Mutating a minibinder against a Nocardia DUF4192 domain-containing protein

The target was a DUF4192 domain-containing protein from Nocardia.

Target sequence: MTAPDPLFLRAGSAPDPALADMVTAVLPEARAEALRRRAQVQHEDEESGYDGRDLELVLHAIATVADETALPATDLARLGAVLSIPAVSQCLPATATGAHAHEAEKLWTLLTRVLTGTHRANPAVLLCYSAFLRGDTALTQTSLSIALEADPGHVTARLLEAVYEGVLPPTTLPRIARLAAAAATDVGVTID

Starting binder: MFKLEDDDSSYEEVEKLFEERMEFYRKSGDKEKLFAFKIAYEVFKELREKGDLEYIKKLIEYLL

Computed backbone of the complex, before any changes:
Amino acid sequence: MTAPDPLFLRAGSAPDPALADMVTAVLPEARAEALRRRAQVQHEDEESGYDGRDLELVLHAIATVADETALPATDLARLGAVLSIPAVSQCLPATATGAHAHEAEKLWTLLTRVLTGTHRANPAVLLCYSAFLRGDTALTQTSLSIALEADPGHVTARLLEAVYEGVLPPTTLPRIARLAAAAATDVGVTID
Amino acid sequence: MFKLEDDDSSYEEVEKLFEERMEFYRKSGDKEKLFAFKIAYEVFKELREKGDLEYIKKLIEYLL
Repeated sequence: MTAPDPLFLRAGSAPDPALADMVTAVLPEARAEALRRRAQVQHEDEESGYDGRDLELVLHAIATVADETALPATDLARLGAVLSIPAVSQCLPATATGAHAHEAEKLWTLLTRVLTGTHRANPAVLLCYSAFLRGDTALTQTSLSIALEADPGHVTARLLEAVYEGVLPPTTLPRIARLAAAAATDVGVTID
Repeated sequence: MFKLEDDDSSYEEVEKLFEERMEFYRKSGDKEKLFAFKIAYEVFKELREKGDLEYIKKLIEYLL
């Protein structure tokens, strides 16, 4: 057992270790399926349609958290695979200012806890952004650290770091949500 | 060091650099960098309107 994940020290109850192991076990097939599906696209318009469908998969998962329904390991693995798609992940900061902002943050927390390696980067970035907007400085710093450890070159994580360190103004934060919402509209999805 | 003054000529030069970077990422298909630079470009335009030269210098050093 390595040193405790800093997120476990901060968040409430840790997820069942068996759940994280199960997600890790099924994630390669979930990733392969996501890539196979997209490799069959003949036109860019068809690719955009898959972006919208995958984005709606994530939004449905947020709604499932709102109903307090447990997400099985196979669903969490699919979410991890889909969140690694930049066209999908760039839309999701818009959820931080919407009707299900709290539930979205819970989902990012769960995914950050159960995913490993580079798959932690985007959930951790989304968690960081949500925490930043609500003024939770400790969670902002913890999740930013997780994101940059998972992907040191993650450009959105670096933007959030720049705002955190005073290199960019705080007005940067609402622009992230606005451009994310615009990106969602471009793939046919309204995030509210 | 990039010579930035609070005048339209300097700001147009920075604007050109942002546009060139965004076009490069658009052509290479790097959606993550394109998204991030779109955000940074909007921040630059805000800072230009306010004349916040120190923030613009930091933005350039950090991203360009």

All structures and binding outcomes here were computed, not measured.

Step 1 made the binder mutation F35Q: predicted binding deteriorated versus the starting baseline. In helix 2, F35 had rested against target Q90, L179 and A180. Glutamine hydrogen-bonded to the backbone of Q90 but lost A180, suggesting that a polar bond was a poor trade for the ring's nonpolar surface.

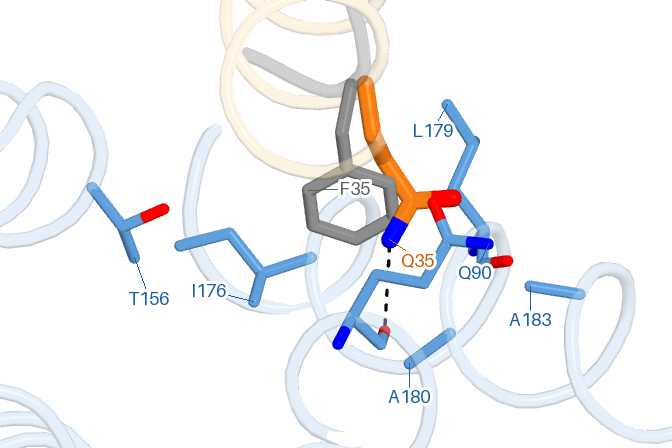
F35Q, with the old side chain gray, the new one orange and target residues, including Q90, L179 and A180, blue. Throughout, dashed lines are the polar contacts of just the one model drawn; only those that persist from model to model count as bonds in the text.

With Y55A engineered in at step 2, the binder was predicted to be a tighter partner. The helix 3 tyrosine had lain against target V167 and L168, whereas alanine made no lasting contact. Lost contacts alone did not explain the gain. Y55A entered the baseline.

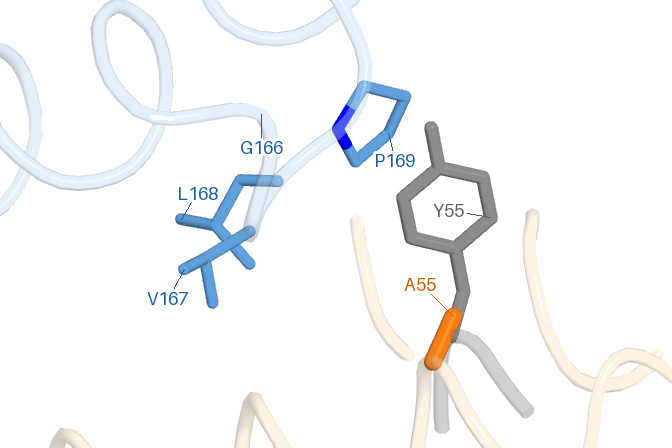
Y55A beside target G166, V167, L168 and P169.

Scoring E32D, A36L and L47E in step 3 suggested essentially unchanged binding. Along helix 2, D32 hydrogen-bonded to target Q90, and the larger L36 reached target L159 as well as V155. E47, however, only grazed target P169, where leucine had packed. Gains and losses may have cancelled, and none of these mutations was kept.

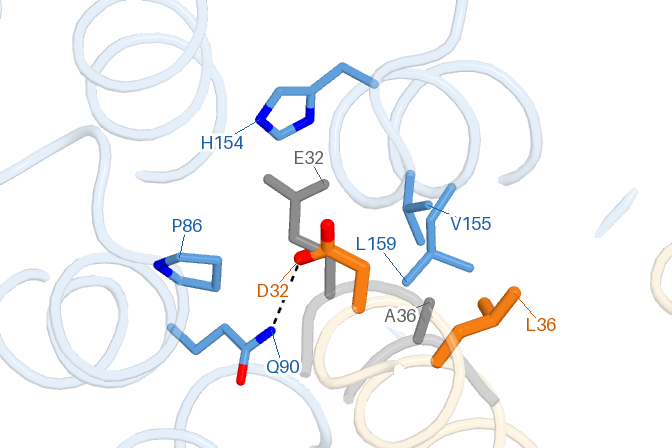
E32D and A36L with target Q90, V155 and L159.

Step 4 combined K31R, I39L and E42K: predicted binding deteriorated sharply versus the baseline. The binder could no longer be placed reliably. Previously, K31 had paired with target D51, I39 had nestled among target L159, I176 and L179, and E42 had formed salt bridges with target R175 and R178. A lysine facing those arginines might be repelled, but the step did not single out a cause.

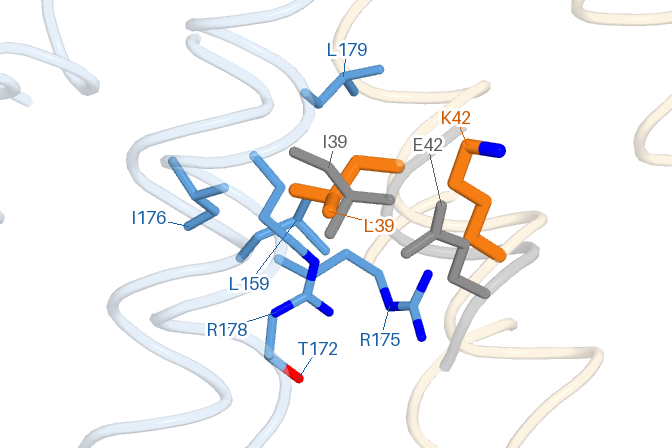
I39L and E42K with target L159, R175, I176, R178 and L179.

Once A55W was introduced in step 5, the model made the binder a much looser partner. Unlike alanine, tryptophan lay along the target loop from G166 to P169. The added contacts did not explain the drop, but showed that touching more of the target need not help. A55 stayed.

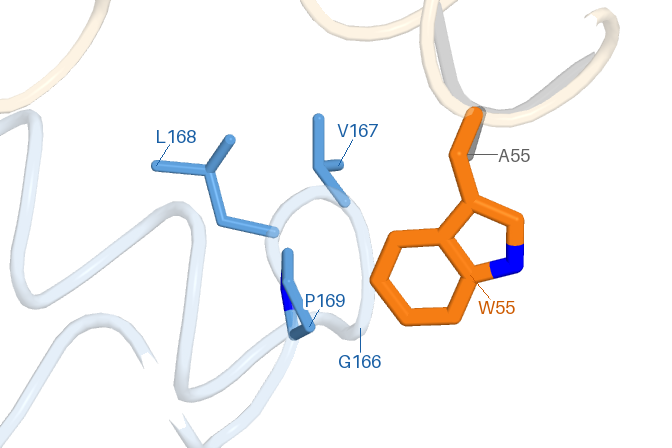
A55W beside target residues G166 to P169.

In step 6, scoring E32N, V43D and Y62F suggested little change in binding. N32 still touched target P86. D43 added a hydrogen bond to target T172 and a salt bridge to R175, while F62 in helix 3 stayed against target R158 and A162 but lost a backbone hydrogen bond to R158. The new polar bonds brought no net benefit in this combination, and the baseline stood.

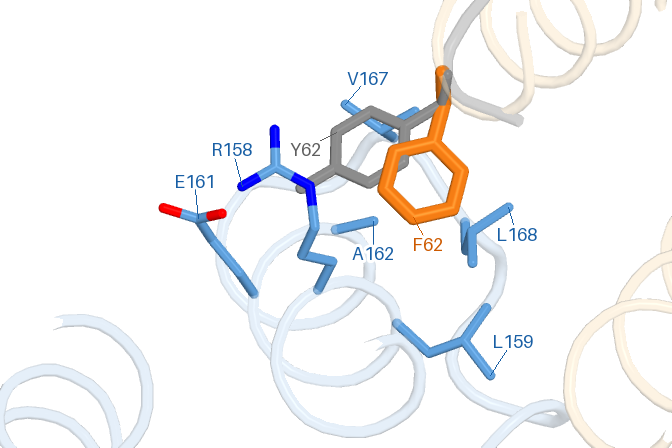
Y62F with target R158, L159 and A162.

Step 7 tested E32D alone: predicted binding held steady versus the baseline. The shorter acid kept its contact with target P86 and no longer sat near the like charge of target D151. Easing that repulsion apparently mattered little, and E32 remained.

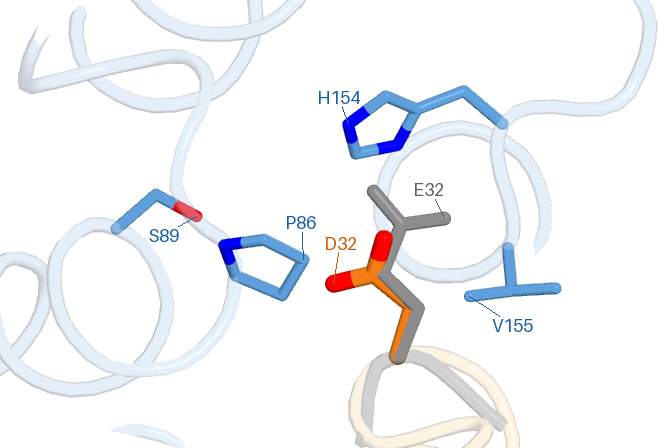
E32D with target P86, S89, H154 and V155.

With L4F, K31V and K33L built in at step 8, the target was expected to find the binder a tighter partner. V31 gave up lysine's salt bridge with target D51 and settled against target P86 and Q90. L33 packed against target V155, which lysine had only brushed, while loop position 4 made no stable contact before or after. Nearby, binder F35 gained target I176, and binder K38 gained target L179. Better nonpolar packing was a plausible cause, though no mutation could be credited individually. All three joined the baseline.

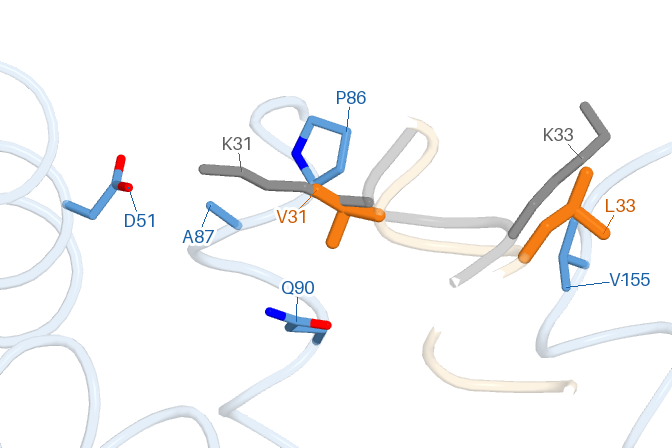
K31V and K33L with target D51, P86, Q90 and V155.

Scoring E42A in step 9 suggested roughly unchanged binding. Alanine still touched target R175 but lost the salt bridges to R175 and R178, while binder I39 picked up target R175 and L179. The bridges seemed dispensable, perhaps because water competes for such charges. The mutation was not kept.

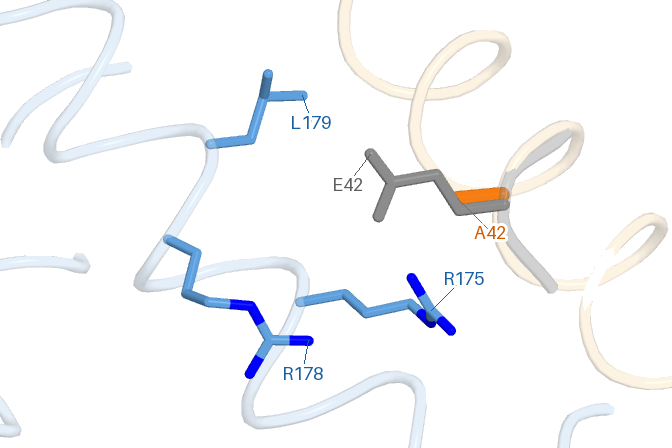
E42A with target R175, R178 and L179.

Step 10 made E61D: computed binding stayed level with the baseline. Neither acid engaged the target steadily from this helix 3 position, so shortening the side chain presumably left the interface alone. E61 was retained.

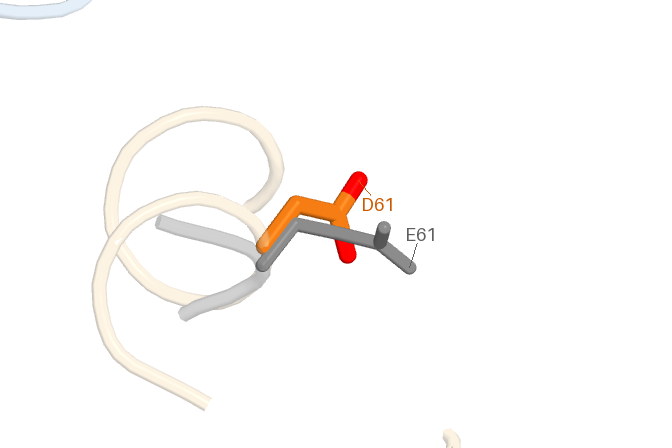
E61D, with no target residue near enough to be drawn.

When E32A, L33F and E42F went in at step 11, the binder was modelled as a far looser partner. A32 lost target V155 and scarcely reached P86, while F33 stayed on V155. F42 lay against target R175 and L179 without the salt bridges, and binder F35 lost target I176. Since E42A had shed the same bridges harmlessly, the bulky rings or the truncation at position 32 were likelier causes. All three were discarded.

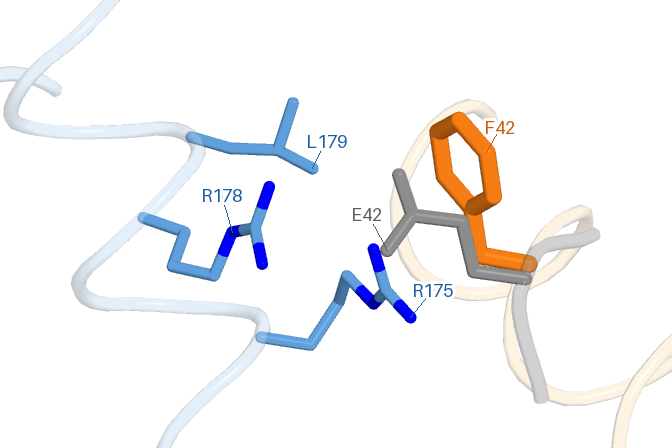
E42F with target R175, R178 and L179.

Scoring K38M, I39V and A55W in step 12 suggested binding much like the baseline's, and none was adopted. M38 kept target L179, and V39 touched it in addition to target L159 and I176. W55 covered the same target loop as in step 5, now without an overall penalty. Its cost therefore seemed to depend on the rest of the binder, or to be offset by the accompanying mutations.

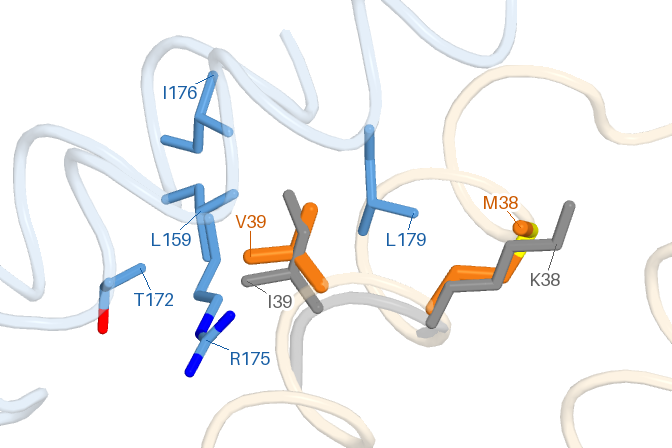
I39V and K38M with target L159, I176 and L179.

Step 13 introduced F35R: predicted binding fell far below the baseline. Phenylalanine had contacted target Q90, I176, L179 and A180, but with arginine no dependable bound arrangement emerged. This largely nonpolar patch probably could not repay the cost of burying a charge.

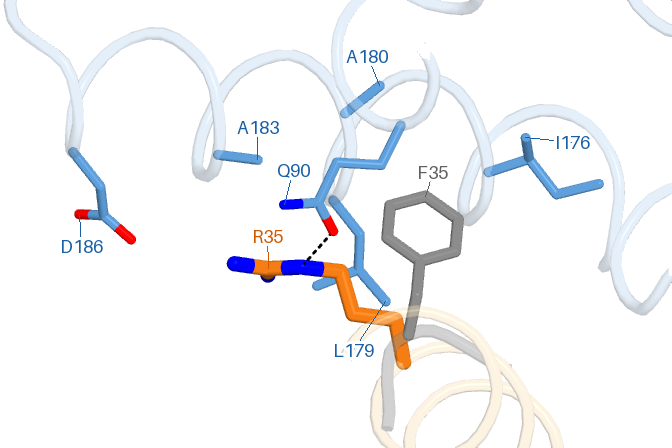
F35R with target Q90, I176, L179 and A180.

With L33M in place at step 14, the binder was predicted to be a comparable partner. Methionine met target V155 just as leucine had, suggesting that either medium-sized nonpolar side chain would serve. L33 stayed.

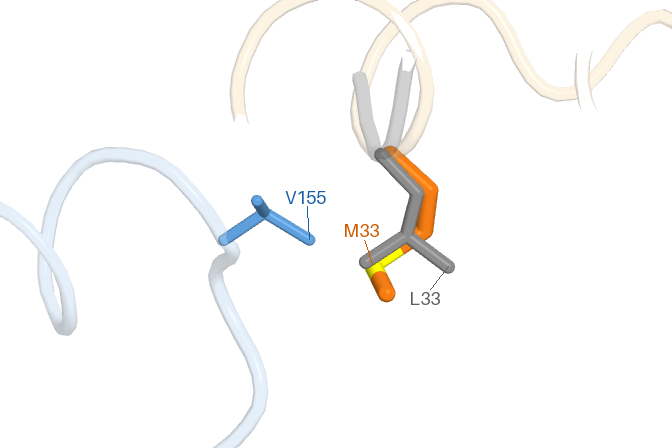
L33M beside target V155.

Scoring E32D, F35Q and L47Y in step 15 suggested poorer binding. D32 kept target V155 but lost P86, and Y47 made fuller contact with target P169. Q35 hydrogen-bonded to target Q90 and the backbone of L179, yet lost I176 and A180. Given step 1, removing the phenylalanine was the likeliest cause. The baseline was retained.

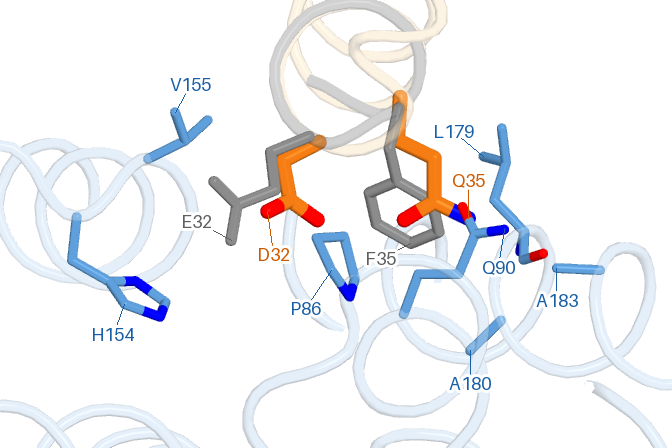
F35Q and E32D with target P86, Q90, V155, L179 and A180.

The best design was that of step 8, carrying L4F, K31V, K33L and Y55A. It was predicted to bind far better than the starting binder, with a confidently modelled interface.

Final binder: MFKFEDDDSSYEEVEKLFEERMEFYRKSGDVELLFAFKIAYEVFKELREKGDLEAIKKLIEYLL

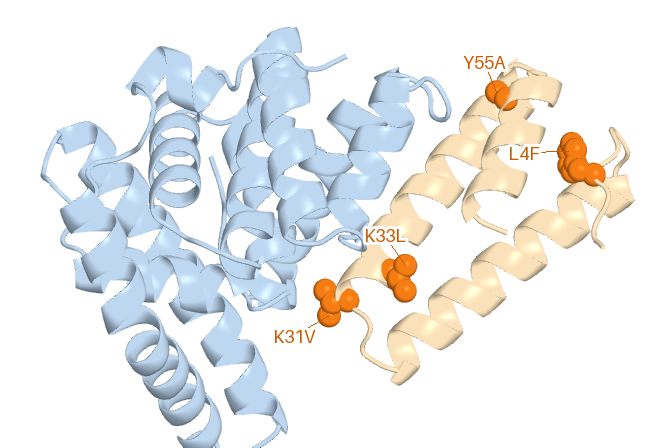
The final complex, with the target pale blue, the binder pale orange and the side chains changed from the start as orange spheres.

Against this target, the predictions favored a largely nonpolar face on binder helix 2: phenylalanine at 35 against target Q90, I176, L179 and A180, and a branched aliphatic residue such as I39 against target L159 and I176. They also favored, as part of one combination, valine at 31 by target P86 and leucine at 33 on target V155, where methionine served too. Binder V43 on target P169 and Y62 on target A162 and V167 extended the packing. Binder E42 and E46 paired with target R175, although the charge at 42 was optional, and small alanine was the safest choice tried at 55.

The predictions disfavored glutamine and especially arginine at binder position 35, and tryptophan at 55 was risky. Lysine or phenylalanine at 42 also called for caution, though each was tried only alongside other mutations.